Editing a minibinder against a Solibacillus ATP-binding protein

The target, an ATP-binding protein from Solibacillus or possibly one domain of it: MKRMVLFTIGPTHSGKSSFARKLEQELEQVVVLDQDLQAEFLNAHYEKLVPQTGPNLLKFMLSETLLRYAIEKTAYHLILCNSNIYLAPRQQLLERFFPSEQFVRVFVYFDVPEATLLARIEQTLRDTKLFRDPNFTYEELLQSQLPQIDPPFSDEADYLLTVNGMTNFKQLIEEINEIIQKECSL

The starting binder, 65 residues long: MSFTDEELKYIEEQYAEVIAKAIKKIKEKKMTKEEKEKIVKEVIEELYSKGLFNFDFEDFKFLLE

Here is the predicted structure of the unmutated complex.
Amino acid sequence: MKRMVLFTIGPTHSGKSSFARKLEQELEQVVVLDQDLQAEFLNAHYEKLVPQTGPNLLKFMLSETLLRYAIEKTAYHLILCNSNIYLAPRQQLLERFFPSEQFVRVFVYFDVPEATLLARIEQTLRDTKLFRDPNFTYEELLQSQLPQIDPPFSDEADYLLTVNGMTNFKQLIEEINEIIQKECSL
Amino acid sequence: MSFTDEELKYIEEQYAEVIAKAIKKIKEKKMTKEEKEKIVKEVIEELYSKGLFNFDFEDFKFLLE
């Protein structure tokens, strides 16, 4: 029986988490693995264990453990809710974890204009525990992400869906559910 | 399944190797912020090629100093 894996692709504040949460709420066979929630959990509750500089080994270990469990011990469709903006890393994740014999591969690309993203950041009054460095900001993250985005090619996955600021999430979720019904047999 | 001592040693060695290469490149010449940001992307790409996933720019912004 095939499962779906779905990558959200896009910069901070593009709507990836809101979409992923809503998809998980509406489809009971779907689980979201959200890297930002993992980082926030570690920074908020295990700050003493989190490396202050350099590669975040603890975050990697948590993320790989959750992913392996979800793949090996469950039959859920999986949403990898992360920026996923780099071409080679997307390909490496698919090759290592999501072979085409077992997974229908779906990309959702959040192609949101920079002005919209900046406006969303300015309207955000949240006290985030996402960053290890308390002086690092969402504006700095966005500034680093935008020039580095590798927009997905249509042939990187089985399906490529594109979202902009006007996309109706309800229609998008229905389209994904149709992909599941068509491609994921019981 | 837990990480073994051998797996942790491998992970730490691969991180150290990739970071050392990046620092060496940055020290060899004066780089702009944009050039250092490209180095950060290359670090992430190399770690993923070694099976070390779930990193983003924030994890390596110290290279921009």

The site spanned several target helices and loops. It offered nonpolar side chains such as F60, M61, L93, F97 and F136, among charged ones such as K59, E64, R68 and D133. Below, numbered positions belong to the binder, and names like F60 belong to the target unless marked otherwise.

All structures and binding changes here were computed from modelled interfaces, not measured. Each trial was compared with the baseline, the best design up to then.

Trial 1 changed Y to F at position 48 and F to Y at position 53. The tyrosine had rested on the target's P89 and L93, the phenylalanine on Q92, L93, R96 and F97. The pair was expected to hurt. Position 48 kept its partners, while 53 traded Q92 and R96 for F60, perhaps because the added hydroxyl shifted the ring.

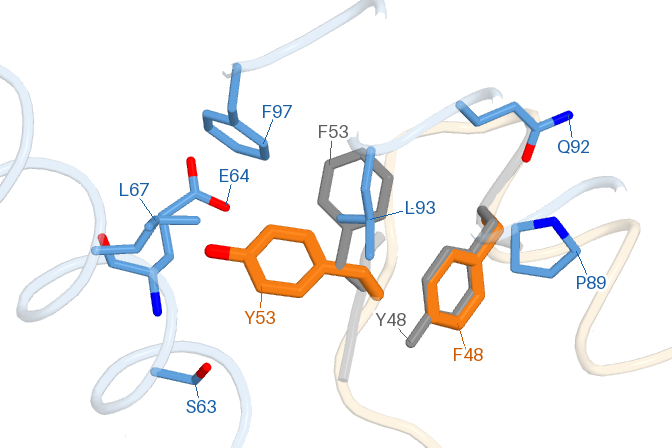
Edits at positions 48 (Y to F) and 53 (F to Y) near target P89, L93 and F97, with old side chains gray, new ones orange and target residues blue. Here and below, any dashes link polar atoms that lie close in one sampled model; the text goes by what most predictions agree on, which may be fewer bonds.

Trial 2 made two loop edits, D to E at position 56 and E to N at position 65. The aspartate had only grazed Q35 and K59, and the glutamate had no lasting partner. These edits were expected to help, and both entered the baseline. The longer side chain at 56 hydrogen-bonded to S83 and its backbone, while 65 merely brushed D133. Extra reach was a plausible reason, though neither edit was tested alone.

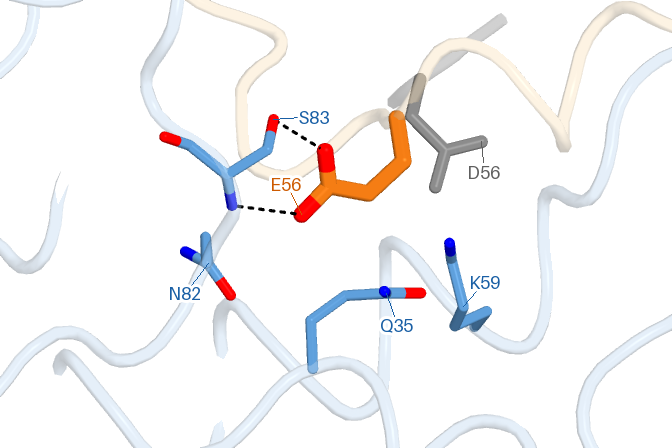
D to E at position 56, with target Q35, K59, N82 and S83.

Trial 3 combined E to D at position 37, in the second helix, with L to K at loop position 52. The glutamate had hydrogen-bonded to S144 and, through its backbone, to Q148; the leucine lay against F60. Together they were expected to hurt. Aspartate preserved the bonds, but lysine left F60, suggesting that a charge suited this aromatic surface poorly.

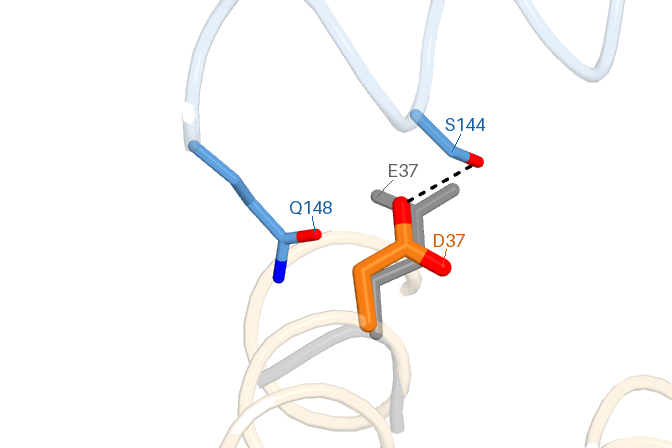
E to D at position 37, with target S144 and Q148.

Trial 4 paired I to T at position 19, which had skimmed P55 from the first helix, with E to R at position 37, beside S144 and Q148. This was expected to help, and both edits were carried forward. Threonine made no stable contact, while arginine kept the existing bonds and also lay against Q143. Its length and positive charge may have suited a helix carrying the acidic E140.

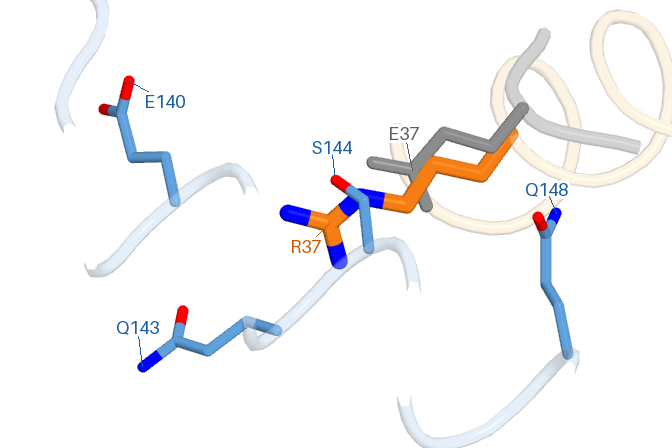
E to R at position 37, with target E140, Q143, S144 and Q148.

Trial 5 tried L to F at position 52, on F60, and E to N at position 58. That third-helix glutamate had touched F131, F136 and L141, close to the like-charged D36. The combination was expected to hurt. Asparagine removed the repulsion but lost L141. The new ring still met F60, yet its bulk may have displaced the binder's F53, which left Q92 and R96.

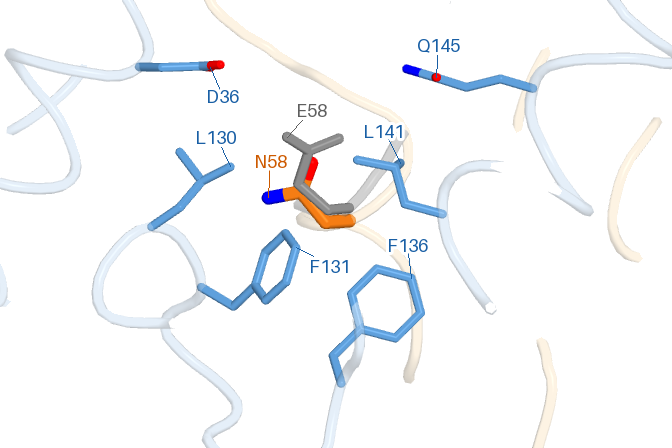
E to N at position 58, with target D36, F131, F136 and L141.

Trial 6 changed N to S at position 54 and F to I at position 55. The asparagine had touched S63 and bonded through its backbone to Q35, and the ring had leaned on F60. Little change was expected, and the baseline stood. Both replacements made only glancing contacts, so the originals seemed dispensable.

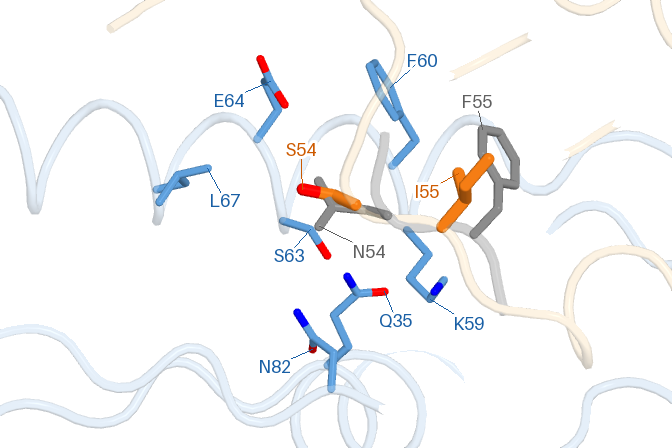
N to S at position 54 and F to I at position 55, with target Q35, F60 and S63.

Trial 7 brought K to I at position 38, which had hardly reached Q148, and F to R at position 55, on F60. The edits were expected to hurt. Each kept its old partner, although the binder's K41 lost a hydrogen bond to Q148 and its E58 left L141. Placing a charge beside F60 may have contributed.

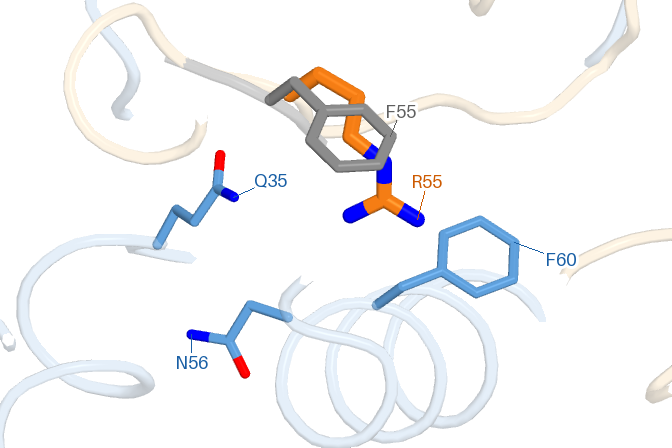
F to R at position 55, with target Q35, N56 and F60.

Trial 8 edited the binder's opening loop, with M to S at position 1 and F to Y at position 3. Methionine had lain along R68 and E72, and phenylalanine against F60, M61 and E64. This pair was expected to hurt badly. Serine lost its hold on the target, while tyrosine stayed on F60 and M61 and hydrogen-bonded to E64. Lost methionine packing, a hydroxyl that was costly to bury, or both could have been responsible.

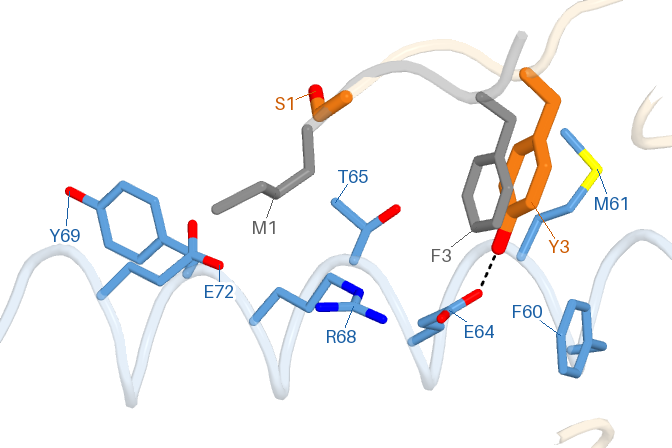
M to S at position 1 and F to Y at position 3, with target F60, M61, E64, R68 and E72.

Trial 9 was a single edit, N to G at position 54, removing the side chain that touched S63. It was expected to make little difference and was not kept. Glycine only skirted Q35, K59 and S63, further evidence that asparagine added little.

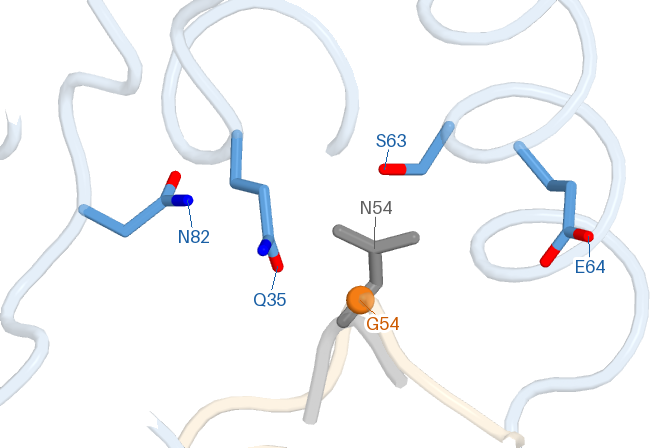
N to G at position 54, with target Q35, S63, E64 and N82.

Trial 10 changed F to E at position 57, where the third helix met L141, S144 and Q148. Expected binding stayed about level, leaving the baseline in place. Glutamate touched L141, S144 and Q145 and hydrogen-bonded to Y86. That gain may have offset bonds lost at positions 37 and 56.

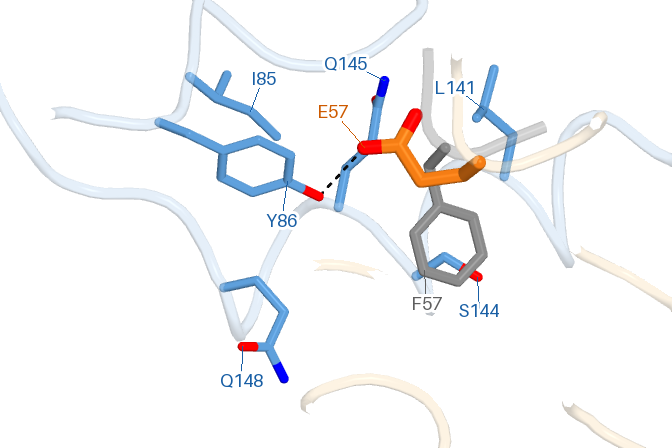
F to E at position 57, with target Y86, L141, S144 and Q145.

Trial 11 changed K to S at position 61, also in the third helix. The lysine had rested on D133 and F136 and formed a salt bridge with D133. The edit was expected to help and joined the baseline. Serine kept only F136, while the binder's F3 gained R68 and its Y15 gained N56 and L57. The local contacts did not explain the improvement, though exposed salt bridges often contribute little.

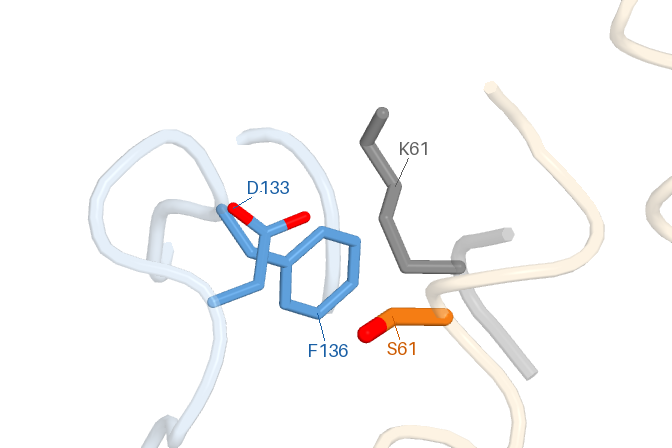
K to S at position 61, with target D133 and F136.

Trial 12 changed the neighbor, F to S at position 62, whose ring had covered T53 and G54. This one was expected to hurt. Serine found no lasting partner, probably being too short to reach the loop that the broad ring had lain against.

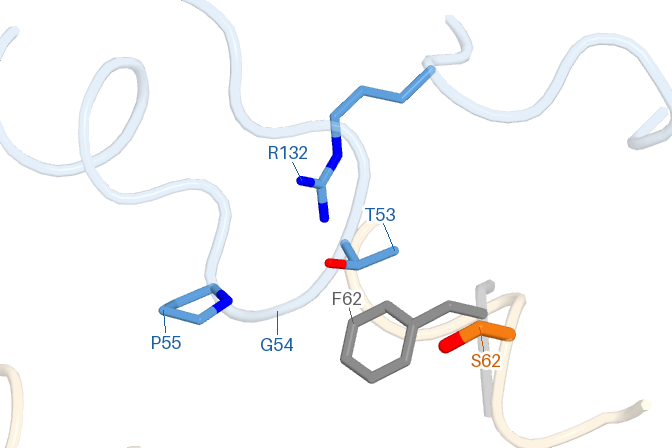
F to S at position 62, with target T53, G54, P55 and R132.

Trial 13 combined E to N at position 7, in the first helix, with F to A at position 53. The glutamate had formed a salt bridge with R68, and the ring had spanned Q92, L93, R96 and F97. The two were expected to hurt. Asparagine lost R68 and alanine retained only F97, so either the missing charge or the vacated space could have mattered.

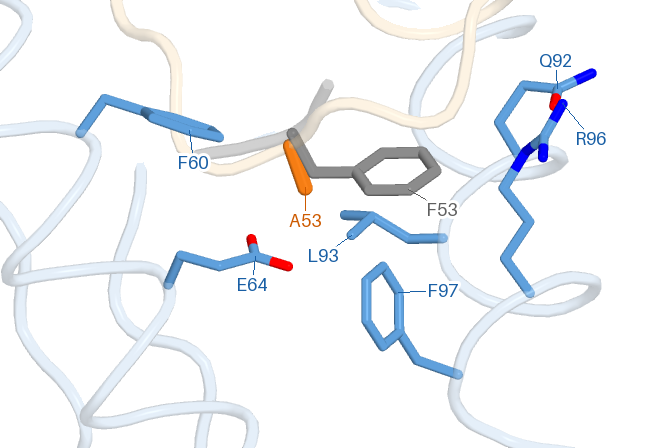
F to A at position 53, with target Q92, L93, R96 and F97.

Trial 14 changed Y to L at position 15, where the first helix touched P55, N56 and L57 and hydrogen-bonded to the N56 backbone. The expected effect was roughly neutral, and tyrosine stayed. Leucine held only P55, suggesting that modest nonpolar contact sufficed.

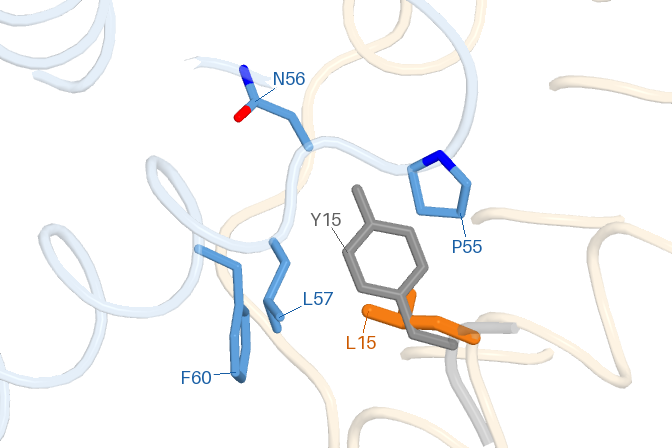
Y to L at position 15, with target P55, N56 and L57.

Trial 15 made F to I at position 53, on the patch around L93, and F to W at position 55, on F60. The pairing was expected to hurt. Tryptophan stayed on F60, while isoleucine kept L93 and F97 but missed Q92 and R96. Every replacement at 53 had lost those partners, hinting that phenylalanine's flat, nonpolar ring fitted best.

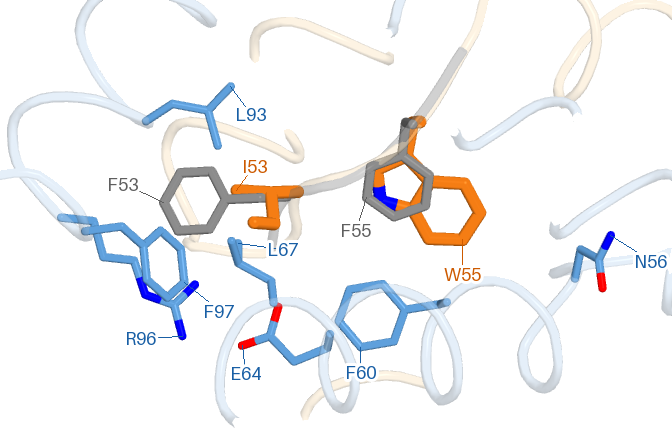
F to I at position 53 and F to W at position 55, with target F60, L93, R96 and F97.

Trial 16 tried L to M at position 52, on F60, and N to Q at position 54, which by then contacted K59, S63 and E64. No real change was expected, and neither edit was kept. Methionine preserved the F60 contact. Glutamine added F60 and a hydrogen bond to Q35, but position 54 again seemed indifferent to its side chain.

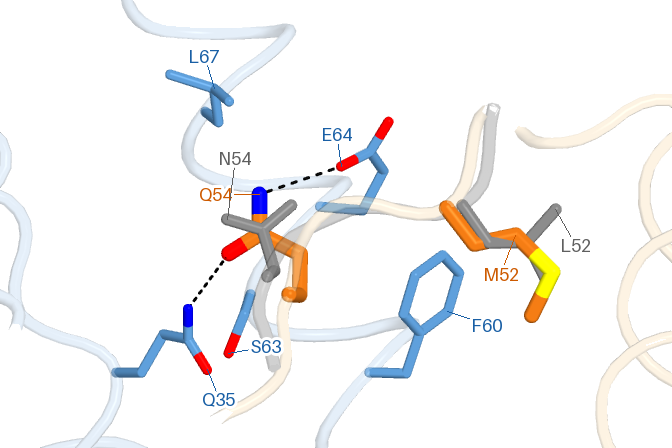
L to M at position 52 and N to Q at position 54, with target Q35, F60, S63 and E64.

The best design came from trial 11 and carried I to T at position 19, E to R at 37, D to E at 56, K to S at 61 and E to N at 65. It was expected to bind far better than the start. In its confidently modelled interface, the arginine at 37 also formed a salt bridge with E140.

Its sequence: MSFTDEELKYIEEQYAEVTAKAIKKIKEKKMTKEEKRKIVKEVIEELYSKGLFNFEFEDFSFLLN

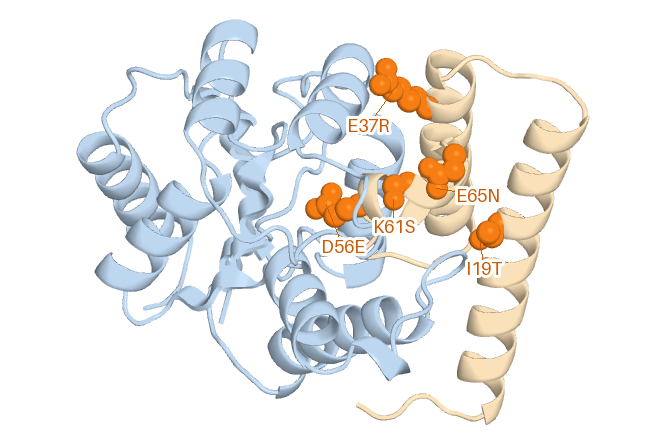
The final complex, with the target pale blue, the binder pale orange and side chains that differ from the start as orange spheres.

For this target, the predictions favor nonpolar packing at several places: methionine at position 1 and phenylalanine at 3 along the helix bearing M61 and R68, leucine or methionine at 52 on F60, and phenylalanines at 53 on L93 and F97 and at 62 on T53 and G54. They also favor long polar side chains, with arginine at 37 near E140 and glutamate at 56 reaching S83, and perhaps glutamate at 7 facing R68. Apart from position 62, these preferences rest on paired edits.

Serine was favored over lysine at 61, while 15, 54 and 57 tolerated the replacements tried. The predictions argue against shrinking 62 and, less certainly, against editing 1 and 3 toward polarity, replacing 53, or putting positive charges beside F60 at 52 or 55.